An antibody against this site must cover exposed aromatic and aliphatic side chains, spread across helices and strands, while satisfying the polar groups between them. The target was a Bet v I/Major latex protein domain-containing protein from Crotonoideae. All structures, gains, losses and ties described here were computed, not measured.

Target sequence: MELAGNLEADVELKSSANEFFKVFTIQRYLIPIASPDKVQHIFWETAGSVKLFTWKYTIDGKQEIFKEKTEIDEPNNAVTLTGVEGDPLEQYKSYKGTFTAIPKNSGALVKINLEYEKFKPSDAPPTKYLNFLISLVKDVDAYLVKR

Starting antibody Fv: VH: QVQLPESGPRLVKPSETLSLTCSVSGESIRRRSALWTWIRQHPGKGLEWIGNINYSGSTDYSPSLKTRLTISIDTSKNQFYLRLNSATAADTAVYYCARARLLIWEDDDKLFVMDVWGQGTTVTVSS VL: DIVMTQSPLSLPVTPGEPASISCRSSQSLMNSDDVDVLDWYLQKPGQSPQLLIYLASLRFSGVPDRFSGSGSGTYFTLKISRVEAEDVGVYYCMQSLQLPVTFGQGTKVEIK

Predicted starting complex, target first:
């Protein structure tokens, strides 16, 4: 069995690709406002020029912490969060999420790609985290529509 | 684990310079995501923001204190400083240093929270 | 300067009952991204202030869920759903939308 893999999901948005991309890049403080039951804090932690962030969130009733390196691909409306430490990295050897916002006639499409490497072949893929991210993206969309 | 002890003289004579040091432990003062902040509290009263300084030495000062105020930083000692010239009895207060954590890397929007505070040091200005 | 006005200035409470503190600003605290730049701090007796709520409604790490913040624009509320003895102290609202950063005058919460 392969240790490395990826999970993908598409989420349709009523809000624009540009608005969503801004939230997930330069306006991350809106995420806890949009989804307070899921995400409690996102704090910028810099080491020189590297964009490091710590997420404090609740998944399946448990509070978790995730520290990630953010890389922004503005031409492609994509942002990548590469795990550095935290709860997902206690379950996976590597863990990296990419969000790509694609404009549509009405609204947008967000592609979520979750790349990972298991510790053991018998370990489950991170479906729990993918479902959490899908739900988070929907909460952010609902917030952007309502505001 | 970040701690911000304040230090300096407890008694300052009128017209002299009030000088305080904040020693940062548990992280580097060079952290770009931080505004190193001074706040004071007059006896029996509320909180008053004095000013802040970032890793590069860029400052913001309270307009009411600006003409007498200097905030400086020494990254090699992991310390930042408050200097208030021409002290008067009105400067008698508990002085706090605090870390204001910036929420995003963009400098245009200084959205921050003061998430770590020192224990405070009392300074009395009296003859 | 943005003036921050708290009410009440003194709030005697009975443990187990709710409490509510209001904060009014002399102008809107909403920034260009429709976020209210309003924080709440608690200063317990003999202690330094501690952050409770930021951006009007976000509970800081380690703050019990009995604390909640709400409001927008020029009027904000901090609520304690069931007051505990450890909640005594002086509560301050603070704006950092514009310099100088300004605080409310404080609300002293004490057990009656």
């Amino acid at each position: 069995m392969e240790l490395a893999g990826n999970l993908e999901a598409d989420v349709e948005l009523k809000s624009s690709a540009n608005e969503f991309f801004k939230v997930f890049t330069i306006q991350r403080y809106l995420i806890p406002i949009a989804s307070p039951d899921k995400v409690q804090h996102i704090f910028w932690e810099t080491a020189g020029s590297v964009k490091l962030f710590t997420w404090k969130y609740t998944i399946d009733g448990k509070q978790e912490i995730f520290k990630e390196k953010t890389e922004i691909d503005e031409p492609n409306n994509a942002v990548t969060l590469t795990g550095v430490e935290g709860d997902p990295l206690e379950q996976y050897k590597s863990y990296k999420g990419t969000f790509t916002a694609i404009p549509k006639n009405s609204g947008a499409l967000v592609k979520i790609n979750l790349e990972y490497e298991k510790f053991k072949p018998s370990d489950a893929p991170p479906t729990k985290y993918l479902n959490f991210l899908i739900s988070l993206v929907k909460d952010v969309d609902a917030y952007l529509v309502k505001r | 684990q970040v701690q911000l002890p304040e230090s300096g003289p407890r008694l300052v004579k009128p017209s002299e310079t009030l000088s305080l040091t904040c020693s940062v432990s548990g992280e580097s003062i060079r952290r770009r995501s931080a505004l190193w902040t001074w706040i004071r509290q007059h006896p029996g009263k509320g909180l008053e923001w004095i000013g802040n300084i970032n890793y590069s030495g860029s400052t913001d000062y309270s307009p009411s204190l600006k003409t007498r105020l200097t905030i400086s930083i020494d990254t090699s000692k992991n310390q930042f400083y408050l200097r208030l010239n021409s002290a008067t009895a009105a400067d008698t207060a508990v002085y706090y240093c605090a870390r204001a954590r910036l929420l995003i890397w963009e400098d245009d929007d200084k959205l921050f929270v003061m998430d770590v505070w020192g224990q405070g040091t009392t300074v009395t200005v009296s003859s | 300067d943005i003036v921050m006005t708290q009410s009440p200035l003194s709030l005697p409470v009975t443990p187990g009952e709710p409490a509510s503190i209001s904060c009014r600003s002399s102008q809107s605290l909403m920034n260009s991204d429709d976020v209210d730049v309003l924080d709440w701090y608690l200063q317990k007796p003999g202690q330094s202030p501690q952050l409770l709520i930021y951006l009007a409604s976000l509970r800081f790490s380690g703050v019990p869920d009995r604390f909640s913040g709400s409001g927008s624009g020029t009027y904000f509320t901090l609520k304690i759903s069931r007051v505990e003895a450890e909640d005594v102290g002086v509560y301050y609202c603070m704006q950092s939308l514009q310099l100088p950063v300004t605080f409310g005058q404080g609300t002293k919460v004490e057990i009656k």

Numbering runs sequentially along each chain, not by an antibody scheme. The starting Fv served as the first lead.

## Design 1: light-chain R59K

Light-chain R59, in CDR-L2, hydrogen-bonded through its backbone to target H41. Mutating it to lysine left predicted binding about the same. Lysine kept that bond, probably because the side chain played no part in it. The current lead was unchanged.

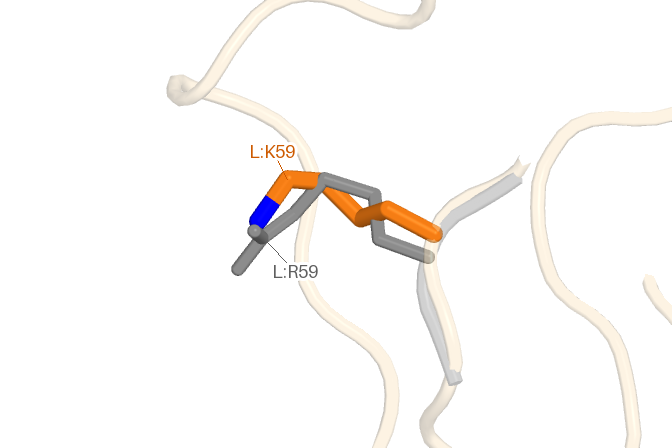
Light-chain R59K, with the old side chain gray and the new one orange; target residues, blue in other close-ups, are too distant to appear. Throughout, dashed lines are the polar contacts of just the one model drawn; the description keeps to bonds found in a majority of the models.

## Design 2: light-chain L55H

Light-chain L55, in CDR-L2, rested against target Y29. With histidine there, predicted affinity fell far below the current lead's. The complex could not be modelled reliably, but a polar ring may have suited this hydrophobic contact poorly. Leucine stayed.

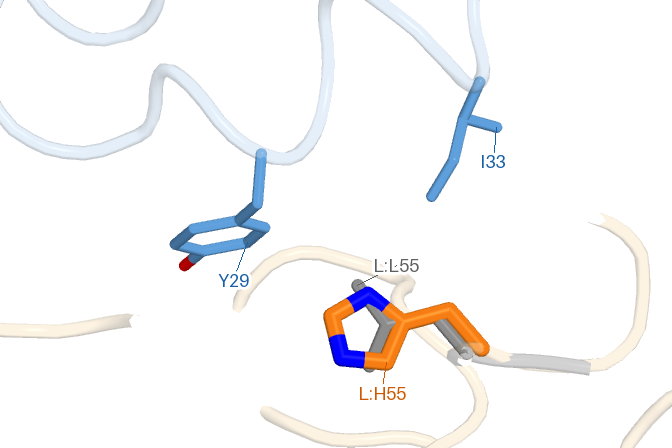
Light-chain L55H, laid onto the earlier design's pose, with target Y29 and I33.

## Design 3: light-chain Y54V

Light-chain Y54, a framework residue, lay against target H41 and F43 and hydrogen-bonded to H41 and the Q40 backbone. On mutation to valine, predicted binding moved sharply downward. No dependable pose emerged; valine presumably lacked both the reach and the hydroxyl for those contacts. The mutation was dropped.

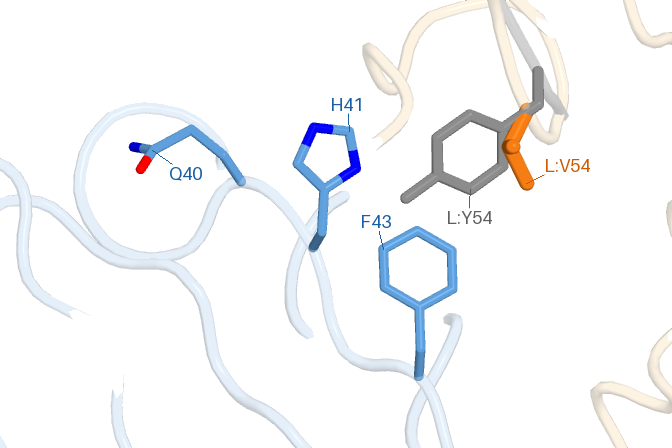
Light-chain Y54V with target Q40, H41 and F43.

## Design 4: light-chain Y54W/L55Y

This pair enlarged the light-chain tyrosine beside target Q40, H41 and F43, and the leucine on target Y29. The computed verdict was strongly unfavorable, and neither mutation was kept. Crowding was a plausible cause, but there was no trustworthy structure, and the two effects could not be separated.

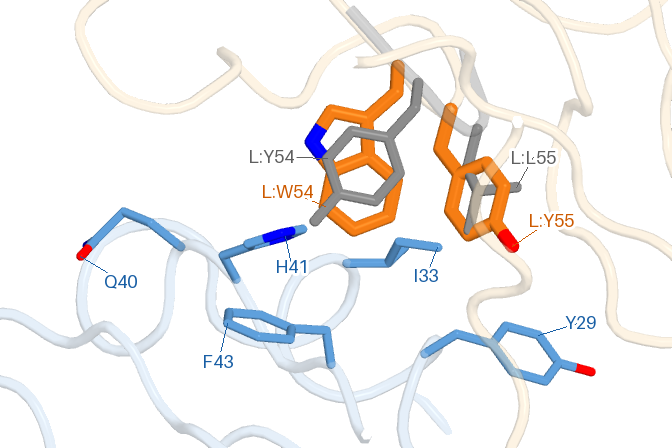
Light-chain Y54W/L55Y with target Y29, I33, Q40, H41 and F43.

## Design 5: light-chain Y54G

Glycine removed the light-chain side chain that met target Q40, H41 and F43. This antibody was predicted to be a far weaker hit than the current lead and was set aside. Its placement was uncertain, though losing the ring and hydroxyl would explain this result and the valine one alike.

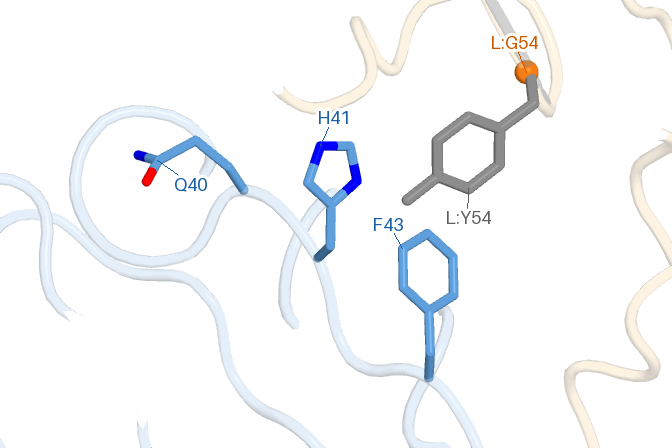
Light-chain Y54G, laid onto the earlier design's pose, with target Q40, H41 and F43.

## Design 6: light-chain V35I/Y54L

Light-chain V35, in CDR-L1, touched target Y29 and I33, while light-chain Y54 engaged target Q40, H41 and F43. Mutating them to isoleucine and leucine greatly weakened predicted binding, left no credible pose and was not pursued. The earlier results made tyrosine loss the likelier cause, so V35I could not be judged.

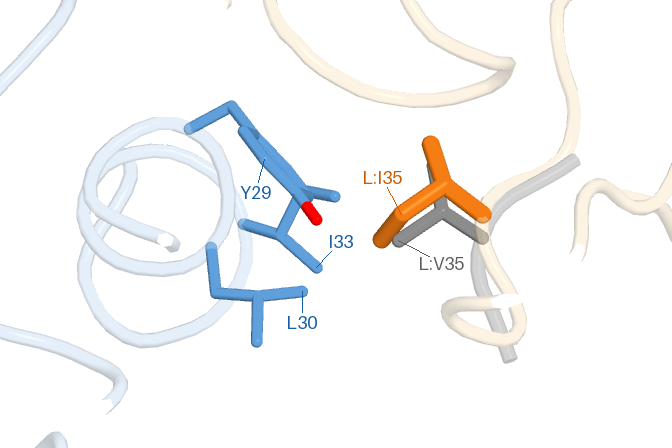
Light-chain V35I with target Y29, L30 and I33.

## Design 7: heavy-chain R31S

Heavy-chain R31, in CDR-H1, formed a salt bridge with target E45. With serine, predicted affinity improved, and this design became the current lead. Serine gave up the bridge and only grazed target T46, so the contacts did not explain the gain. In general, a salt bridge may not repay the cost of desolvating and immobilizing an arginine.

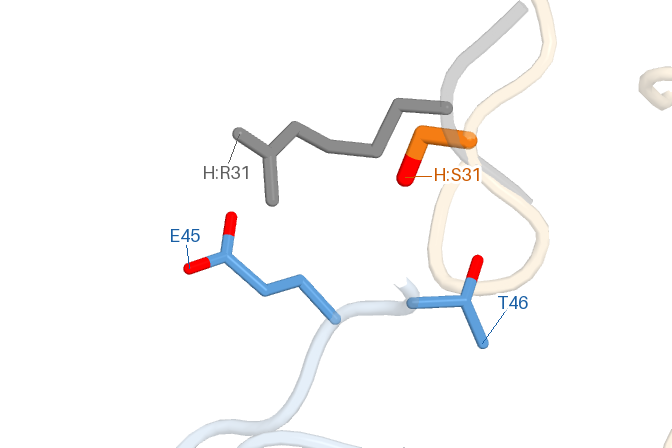
Heavy-chain R31S with target E45 and T46.

## Design 8: heavy-chain R101E

In the current lead, heavy-chain R101 of CDR-H3 leaned on target F43. Reversing its charge with glutamate sent predicted binding steeply downward, so arginine stayed.

The glutamate touched and hydrogen-bonded to target W44 and formed a salt bridge with target K51. Light-chain D33 gained a bridge to target R147 but lost its hydrogen bond to target Y29, and heavy-chain L103 came off target F43. The new charge pairs apparently could not replace the contacts lost at those aromatic residues.

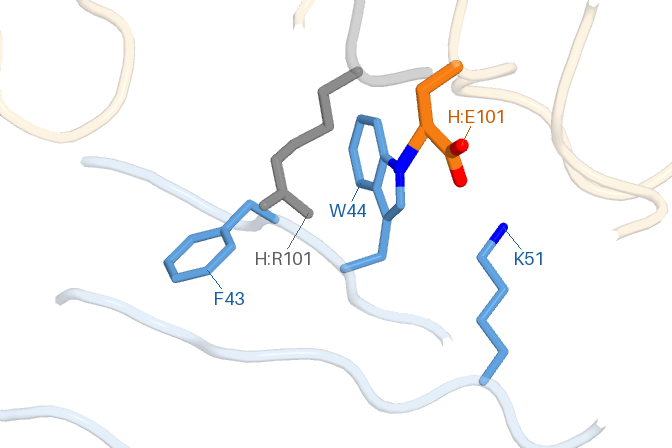
Heavy-chain R101E with target F43, W44 and K51.

## Design 9: light-chain F60Y

Light-chain F60, in CDR-L2, contacted target F43. Tyrosine was evaluated in its place, and the prediction was neutral. The ring kept that contact, suggesting that the hydroxyl added little, while heavy-chain E106 lost touch with target I26. The mutation was not carried forward.

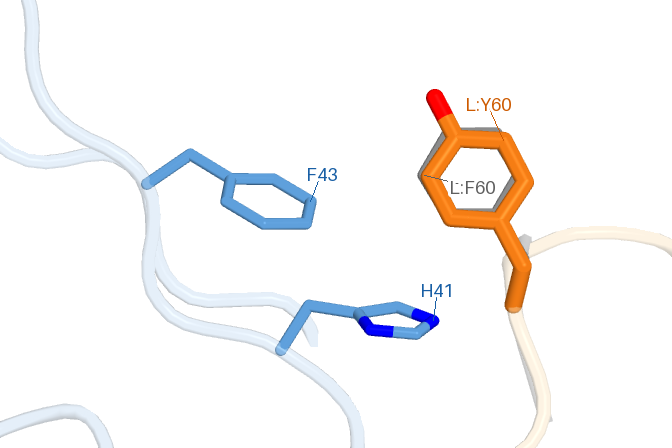
Light-chain F60Y with target H41 and F43.

## Design 10: heavy-chain W105K/light-chain V35M

Heavy-chain W105, in CDR-H3, nestled among target T25, I26, W44, K51, F53, T70 and I72; light-chain V35 met target Y29 and I33. With lysine and methionine respectively, the antibody was a much weaker predicted hit, and the current lead stood. No reliable binding geometry emerged. A positive charge in a largely hydrophobic patch near target K51 may have been costly, but so may the longer methionine.

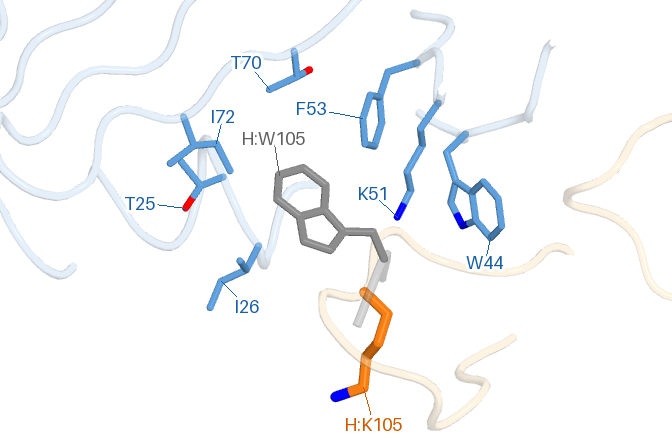
Heavy-chain W105K with target T25, I26, W44, K51, F53, T70 and I72.

## Design 11: light-chain L58M

Light-chain L58, in CDR-L2, covered target P32 and I33. Mutation to methionine weakened predicted binding and was discarded. Methionine reached the same residues, and heavy-chain L103 gained contact with target Y29, so the contacts left the loss unexplained. Perhaps the branched, less flexible leucine fitted better.

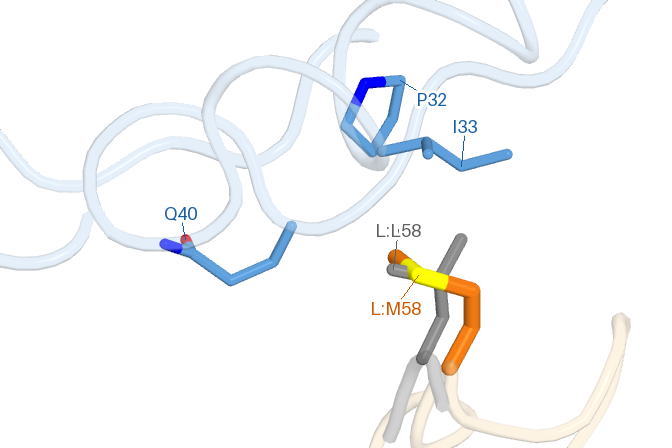
Light-chain L58M with target P32, I33 and Q40.

## Design 12: heavy-chain R32E/W105A

Heavy-chain R32, in CDR-H1, only brushed target W44 and T46, whereas heavy-chain W105 filled the broad patch around target I26, W44 and F53. With glutamate and alanine respectively, predicted affinity rose, and both mutations joined R31S in the current lead.

Heavy-chain E32 settled against target W44 and T46, hydrogen-bonding to T46 through its own backbone. Heavy-chain A105 still touched target W44 and F53, and its backbone bonded to target K51. Closer CDR-H1 contact or a less bulky CDR-H3 could have helped; neither mutation was tested alone.

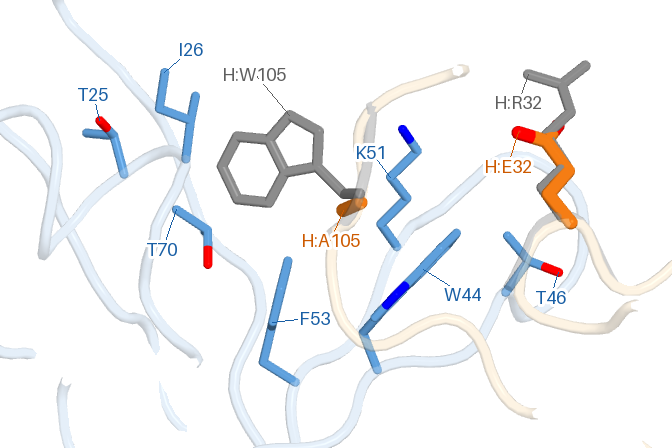
Heavy-chain R32E/W105A with target T25, I26, W44, T46, K51, F53 and T70.

## Design 13: heavy-chain I104P

Heavy-chain I104, in CDR-H3, sat against target Y29. With proline, predicted binding moved upward, making this design the current lead.

Proline contacted target R28, Y29, I42, W44 and F53, with backbone-to-backbone hydrogen bonds to R28 and Y29. Heavy-chain A105 left target W44, K51 and F53 for Y29, and heavy-chain E106 gained hydrogen bonds to target Q27 and the I26 backbone. Proline restricts backbone rotation and probably favored a loop shape that fitted between helix and strands.

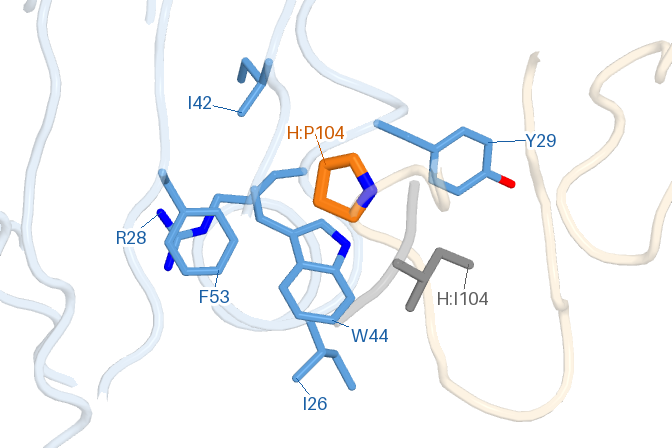
Heavy-chain I104P with target I26, R28, Y29, I42, W44 and F53.

## Design 14: heavy-chain R101D/light-chain D33N

Heavy-chain R101 still lay on target F43, and light-chain D33, in CDR-L1, touched target Y29 and hydrogen-bonded to it and target Q27. With aspartate and asparagine respectively, the computed call was unfavorable, and neither was adopted.

The aspartate scarcely reached target F43 and W44, and the asparagine kept only the hydrogen bond to target Y29. Heavy-chain L102 and L103 and light-chain L55 lost their packing against target W44, F43 and Y29, respectively. As with R101E, an acid may have loosened the aromatic contacts, although D33N could have contributed.

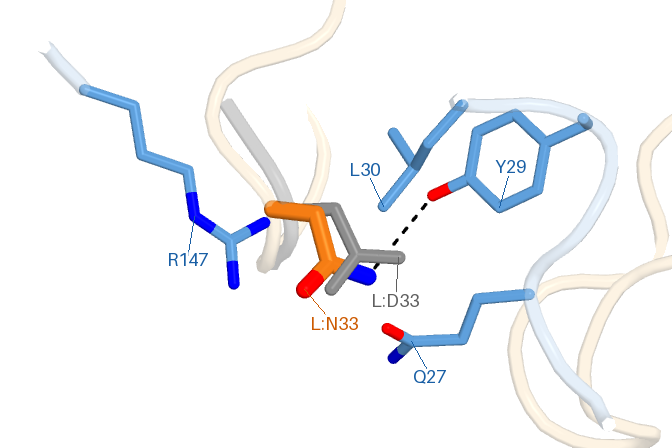
Light-chain D33N with target Q27, Y29, L30 and R147.

## The final design and its lessons

The best design overall was design 13, carrying heavy-chain R31S/R32E/I104P/W105A. It was predicted to bind far better than the start, with a confidently modelled interface.

Final sequence: VH: QVQLPESGPRLVKPSETLSLTCSVSGESIRSESALWTWIRQHPGKGLEWIGNINYSGSTDYSPSLKTRLTISIDTSKNQFYLRLNSATAADTAVYYCARARLLPAEDDDKLFVMDVWGQGTTVTVSS VL: DIVMTQSPLSLPVTPGEPASISCRSSQSLMNSDDVDVLDWYLQKPGQSPQLLIYLASLRFSGVPDRFSGSGSGTYFTLKISRVEAEDVGVYYCMQSLQLPVTFGQGTKVEIK

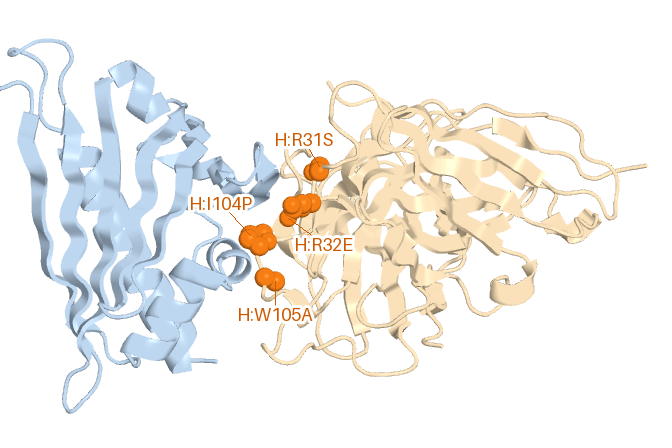
The final complex, target pale blue and antibody pale orange, with side chains that differ from the start as orange spheres.

The predictions favored a binder that covered target Y29, F43 and W44 while hydrogen-bonding to nearby backbone. On the light chain, that meant the ring and hydroxyl of Y54 at target Q40 and H41, leucines at 55 and 58 against the helical surface, and either phenylalanine or tyrosine at 60. Light-chain position 59 bonded through its backbone and tolerated lysine.

On the heavy chain, they favored serine at 31, arginine at 101 against target F43, and glutamate at 32 together with alanine at 105, with proline at 104 added in that background. They argued against replacing light-chain Y54, putting histidine at light-chain 55 or methionine at 58, and placing an acid at heavy-chain 101, even when it brought new salt bridges.